Target, an archaeal isopentenyl-diphosphate Delta-isomerase: MEHENMRENVVAVDEDDNPTGTVNRLEAHTGDGIRHRAFTTLIFDKSGRILLAQRSPEKRLWDDHWDGTVASHPVEGQSQKEATRQRLAEELGITEEQYDNVRITDVFEYKRYFENQGVEHEVCTVLKVTLDDTTIDPDPEEVAGVLWAPYKRLYENPKWYRQLDLCPWFEIAVRRDTQDSVE

Starting design, a 69-residue minibinder: MPFFTEEEREAIRRAVQKIAEVFARYHPGMTPEEEEALDAELMKAFEDNKKVIAEILAKHGRLKLPGEQ

Computed backbone of the complex, before any changes:
């Protein structure tokens, strides 16, 4: 029942992020997918640059795509803030001493297929973290590499982000965060 | 079991670092001509990153997209 068993399942949800049960992680990501709970965390330095991570080519879905670094599924009973703190440490070596708080800033639903290999259908919570100490130690099984990018220019220059193969949850999160007048 | 060697992972990290070096050169005082030139360097760095990954994946026998025979 420790880490491995808890991560074999995801929390199924309705459109309002209310839990409706747990489902096997592989099952949730195959076929037409099953709507489940997720989070993505946008990580900034004090100058306002965003941390980008290229997903490891060893990953099954969206391998080599670019992400905001930690995006995953809370386990049953785990809050999105708790999951963020855990994954920051595990995937990036970012400890709680490096930031003051984790803020929830958005929630959205999306569905995307990845080639013929899988699907994501998620109600995704967006969290923001600003690092005081930018020391990062990425796990190479999760992350091929990281870099700091100018956030404002990332979304204002379509040549940039169209040439990045962005993970869909990250692209959506950034677009929602950076639009002044979303209808 | 990770399939990639440390040398392969380091090659990918270096390709990402080249992208990071280009990103570090953007600043608010750039002219449109300077931005366009730097954008071309950035696109090249992304292309090189994709090439490095593709070469490593080919060594590990990753299946191609539909049409691979």
């Amino acid at each position: 029942m420790e880490h491995e068993n808890m991560r074999e399942n995801v929390v199924a949800v309705d459109e309002d992020d209310n839990p409706t049960g747990t489902v096997n992680r592989l099952e949730a990501h195959t076929g037409d997918g099953i709507r489940h709970r997720a989070f993505t965390t946008l990580i900034f330095d004090k100058s306002g640059r965003i941390l980008l991570a290229q997903r490891s080519p060893e990953k099954r879905l969206w391998d080599d795509h670019w992400d905001g670094t930690v995006a995953s599924h809370p386990v049953e009973g785990q809050s999105q803030k708790e999951a963020t703190r855990q994954r920051l440490a595990e995937e990036l070596g970012i400890t709680e001493e490096q930031y003051d708080n984790v803020r929830i800033t958005d929630v959205f639903e999306y569905k995307r297929y990845f080639e013929n290999q899988g699907v994501e259908h998620e109600v995704c919570t967006v969290l923001k973290v600003t690092l005081d100490d930018t020391t990062i130690d990425p796990d190479p099984e999760e992350v091929a590499g990281v870099l700091w990018a100018p956030y404002k220019r990332l979304y204002e220059n379509p040549k940039w982000y169209r040439q990045l193969d962005l993970c869909p949850w990250f692209e959506i999160a950034v677009r929602r965060d950076t639009q002044d007048s979303v209808e | 079991m990770p399939f990639f060697t440390e040398e392969e992972r380091e090659a990918i990290r270096r390709a990402v670092q080249k992208i990071a070096e280009v990103f570090a050169r953007y600043h608010p005082g750039m002219t449109p001509e300077e931005e366009e030139a730097l954008d071309a360097e950035l696109m090249k760095a992304f292309e090189d990153n994709k090439k490095v990954i593709a070469e490593i994946l080919a060594k590990h026998g990753r299946l191609k997209l539909p049409g691979e025979q």

The target site comprises strand residues including W66 and A144 to P150, loop residues including P57, E58 and P140, and helical residues including R153 and W160. The binder covers it with two helices and adjoining loops. All structures here are modeled, so every effect on binding is a prediction. Each mutant is compared with the parent sequence, the best design up to that point.

## Mutant 1

V16S with K50H is computed to be strongly unfavorable. In the binder's first helix, V16 rests against target W66, G145, V146 and L147, a patch that serine only grazes. Binder I12 and I19 also lose contacts, while position 50 stays peripheral. Lost nonpolar packing is the likely cause, although the edits are not separated.

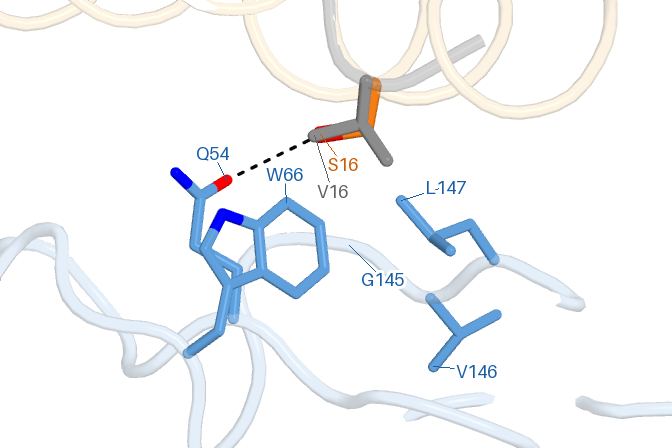
V16S near target W66, G145, V146 and L147, with the old side chain gray, the new one orange and target residues blue. Throughout, dashed lines are the polar contacts of just the one model drawn; the text counts only contacts that most of the models share.

## Mutant 2

The R13F and V16D mutant is expected to be a weaker binder. D16 keeps only target W66, and F13 gives up arginine's marginal contact with target A144. Binder I12, I19 and A20 lose packing too. As with serine, a polar residue at 16 appears ill suited to this hydrophobic patch.

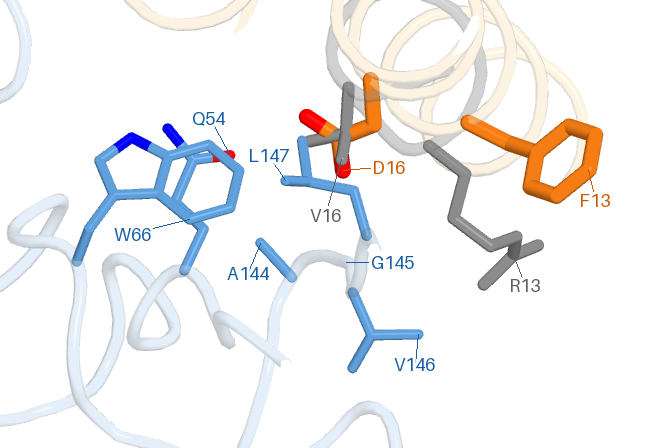
V16D and R13F with target W66 and A144 to L147.

## Mutant 3

Together, F23Y and L42F are computed to be unfavorable. Y23 in the first helix retains target L147, A149, P150 and W160, and its backbone hydrogen-bonds to target R49. F42 in the second helix still meets W160, but binder V16 loses L147. Crowding by the larger side chains is possible, though the contacts do not establish it.

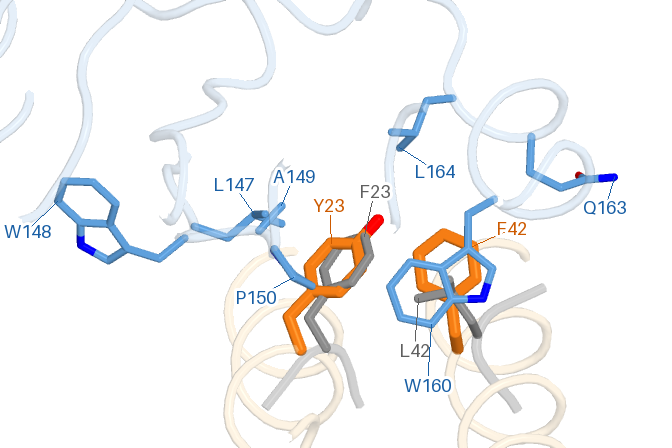
F23Y and L42F around target L147, A149, P150 and W160.

## Mutant 4

F23L plus I53F is computed to be neutral. The smaller L23 loses target P150, and binder A20 loses L147. In the second helix, F53 adds target Q54 and A144 to its P57 and D64 contacts. These changes may offset each other.

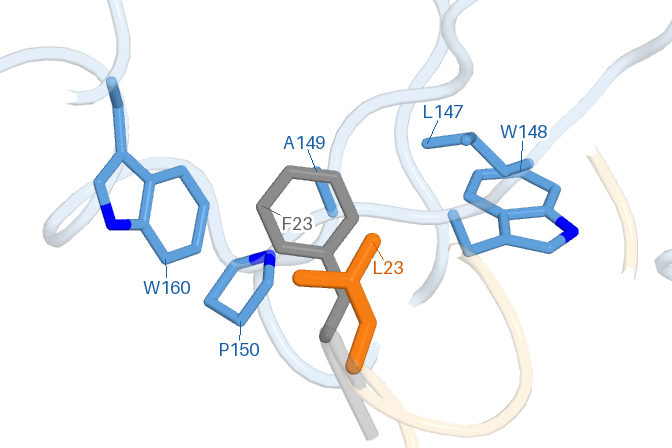
F23L beside target L147, A149, P150 and W160.

## Mutant 5

With P2E and I19V, expected binding is essentially unchanged. The shorter V19 keeps target L147 but no longer reaches W66, and E2 makes no lasting contact. Gains elsewhere, including binder F3 against target E141, may compensate.

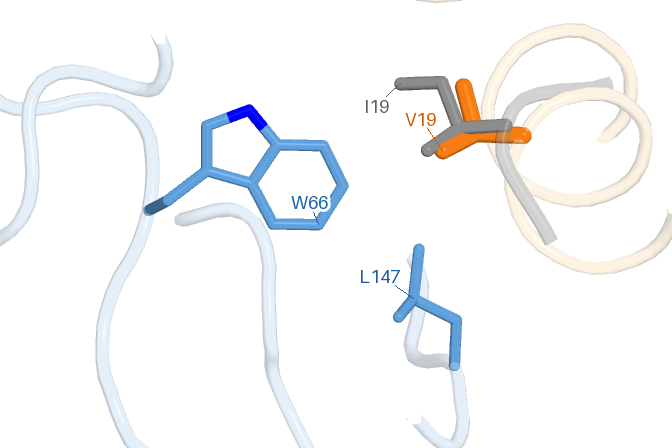
I19V next to target W66 and L147.

## Mutant 6

The pair R9F and L57N makes little computed difference. F9 in the first helix forfeits the salt bridge to target E58, while position 57 remains marginal. New hydrogen bonds from binder F23, H27 and K50 to target R49, R153 and Q163, respectively, may cover the loss.

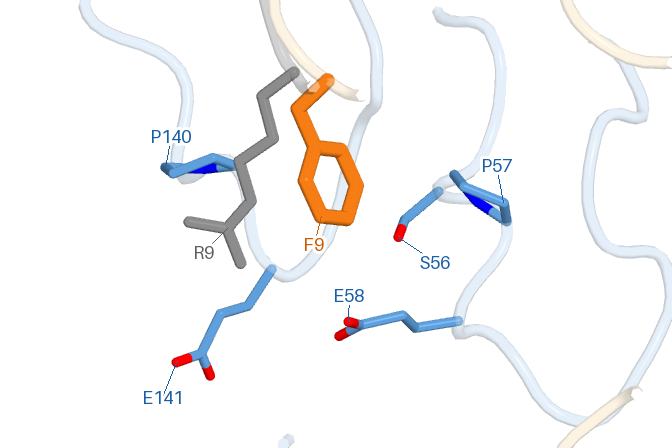
R9F near target P57, E58 and P140.

## Mutant 7

P2E combined with F23M is computed to be favorable, and the mutant becomes the parent sequence. M23 keeps target L147, A149 and W160, and the backbones of binder M23 and Y26 now hydrogen-bond to target R49. E2 again has no stable partner. Flexible methionine may help this region settle, but neither edit is tested alone.

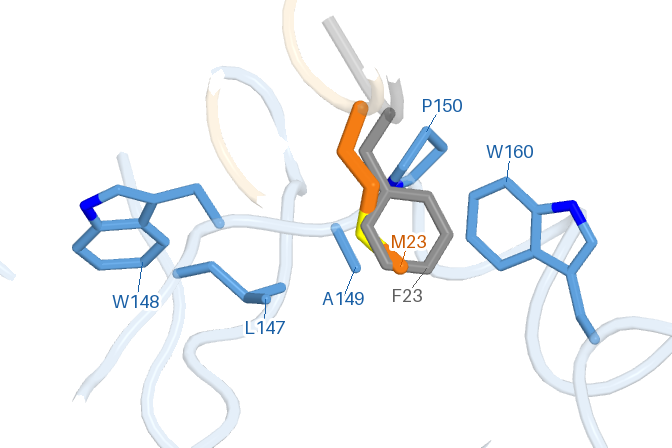
F23M among target L147, A149, P150 and W160.

## Mutant 8

E2K and F4L, both in the N-terminal loop, give what is expected to be a stronger binder and are carried forward. K2 lies against target E58 and E141 and forms a salt bridge with the latter, while L4 preserves the contacts with P57 and E58. Binder F3 also engages those two residues, and R9 bonds to the target P140 backbone. Replacing a negative charge with a positive one plausibly suits this acidic surface.

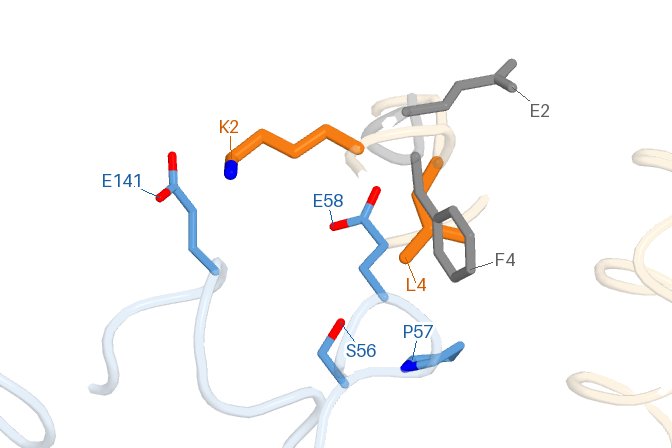
F4L and E2K facing target P57, E58 and E141.

## Mutant 9

R9L with Y26P is expected to be a weaker binder. L9 touches target P140 but loses both the backbone hydrogen bond there and the E58 salt bridge. In the loop between the helices, P26 keeps target R153 and W160 but loses P150 and the hydrogen bonds to R49 and W160. Since R9F is tolerated in mutant 6, proline may be the costlier edit.

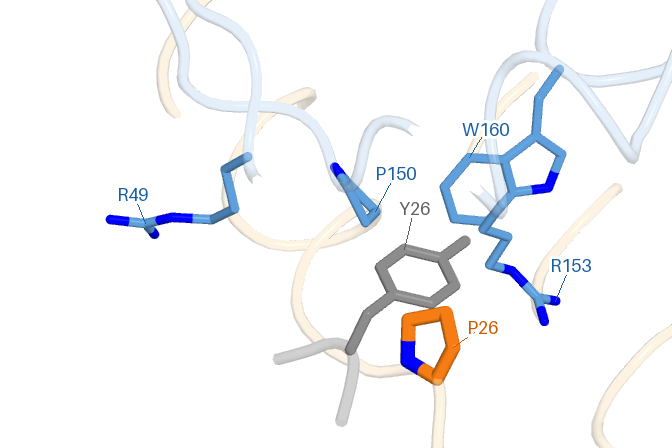
Y26P with target R49, P150, R153 and W160.

## Mutant 10

For Y26F and K64P, the computed effect is negligible. F26 loses target P150 and the hydrogen bond to W160, yet keeps the R49 backbone bond and its packing with R153 and W160. Position 64 has no steady partner before or after. The tyrosine hydroxyl thus seems dispensable.

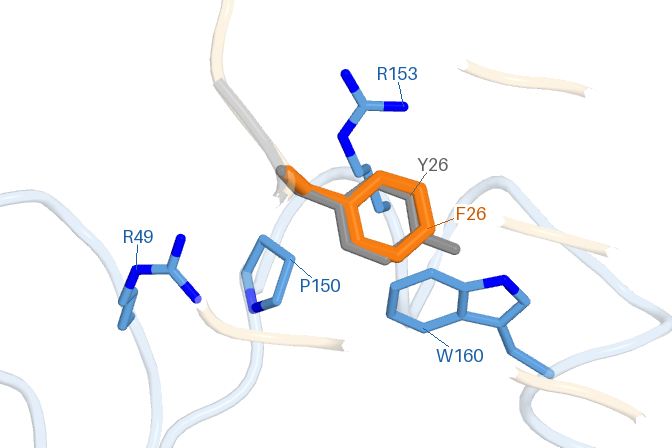
Y26F alongside target R49, P150, R153 and W160.

## Mutant 11

M1R and L42V are jointly computed to be favorable, giving a new parent sequence. R1 only brushes target E58 and R60. V42 still contacts target W160, against which binder D39 and M43 now also pack. A smaller residue at 42 may let the second helix sit closer, consistent with the L42F mutant, although M1R could contribute.

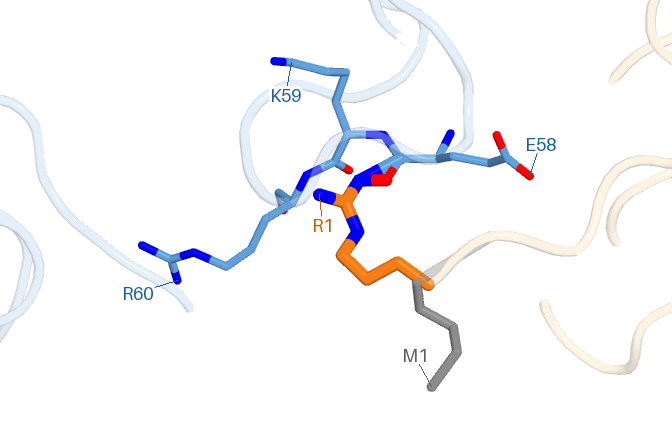
M1R near target E58, K59 and R60.

## Mutant 12

E33A with D39T is computed to be unfavorable. Position 33 stays off the interface. T39 in the second helix retains target W160 and gains N157 and K159, but cannot form aspartate's salt bridge with R153. Binder Y26 and M43 also lose interactions with W160, suggesting that the acid helps organize this region.

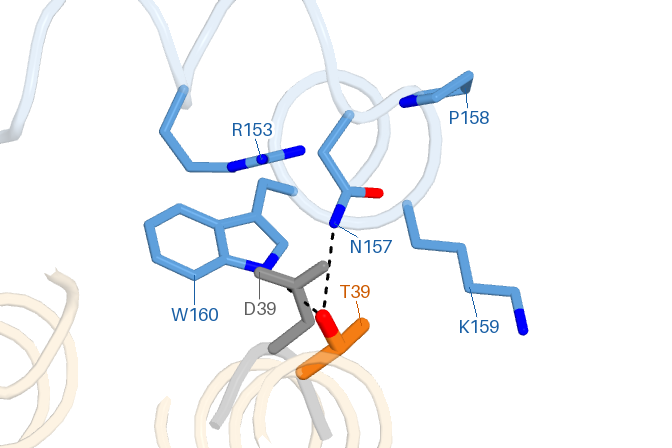
D39T beside target R153, N157, K159 and W160.

## Mutant 13

A weaker binder is expected from M43Y and N49Y, both in the second helix. Y43 adds target K159, and Y49 adds D64 and W66 while keeping its bond to Q54. However, binder K2, I19 and Y26 lose packing with target E141, W66 and R153, respectively. The bulky rings may gain local contact at the expense of overall fit.

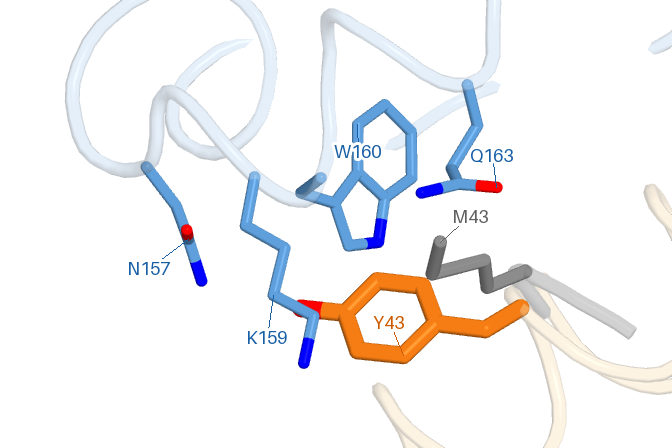
M43Y against target K159, W160 and Q163.

## Mutant 14

E35D plus M43E leaves expected binding about level. D35 keeps the salt bridge to target R153 and is no longer close to the like-charged E156. E43 exchanges packing with target W160 and Q163 for a salt bridge to K159, apparently an even trade.

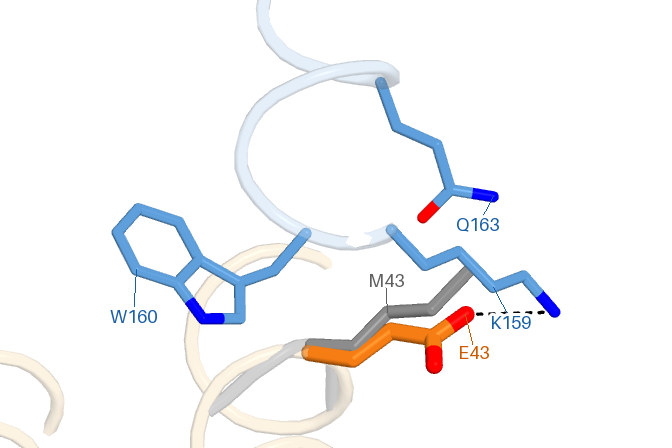
M43E with target K159, W160 and Q163.

## Mutant 15

M23Y and F46Y are computed to have no appreciable effect. Y23 reproduces the methionine's contacts, and Y46 in the second helix retains target W66, W160 and L164. Binder Y26 loses its hydrogen bond to W160. Tolerance of Y23 here hints that L42F is the liability in mutant 3, though the parent sequences differ.

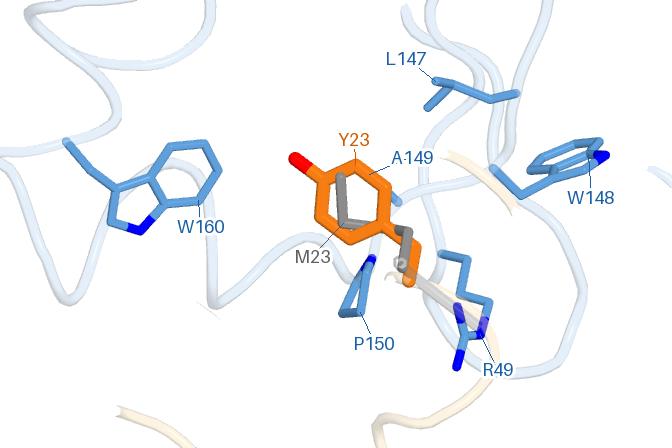
M23Y near target R49, L147, A149, P150 and W160.

## Design preferences

The best design is mutant 11, which carries M1R, P2K, F4L, F23M and L42V. It has a confidently modeled interface and is expected to be a much stronger binder than the start.

Final sequence: RKFLTEEEREAIRRAVQKIAEVMARYHPGMTPEEEEALDAEVMKAFEDNKKVIAEILAKHGRLKLPGEQ

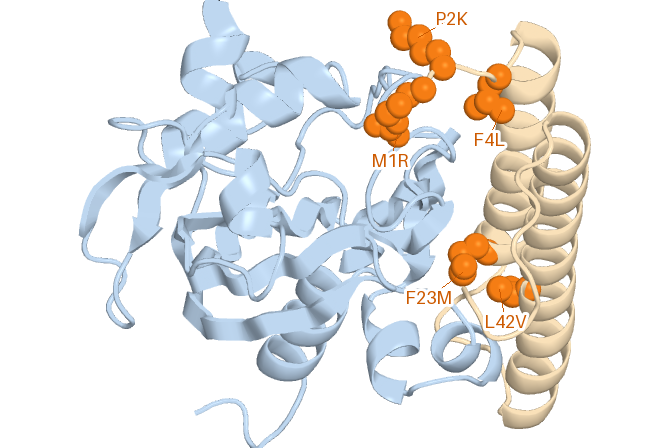
The final complex, with the target pale blue, the binder pale orange and side chains that differ from the start as orange spheres.

The predictions favor a nonpolar core, with binder V16 and I19 over target W66 and L147, and binder M23, V42 and F46 around target W160. Position 23 accepts several large side chains, with methionine in the best design, while 42 appears to prefer a small one and 26 an aromatic ring. At the edges, they favor complementary charge: binder K2 and R9 toward target E141 and E58, and acids at binder 35 and 39 toward target R153.

Because edits come in pairs, individual assignments remain inferences. The predictions argue most strongly against polar residues at 16, and also against proline at 26, loss of the acid at 39, phenylalanine at 42, and tyrosines at 43 and 49 together.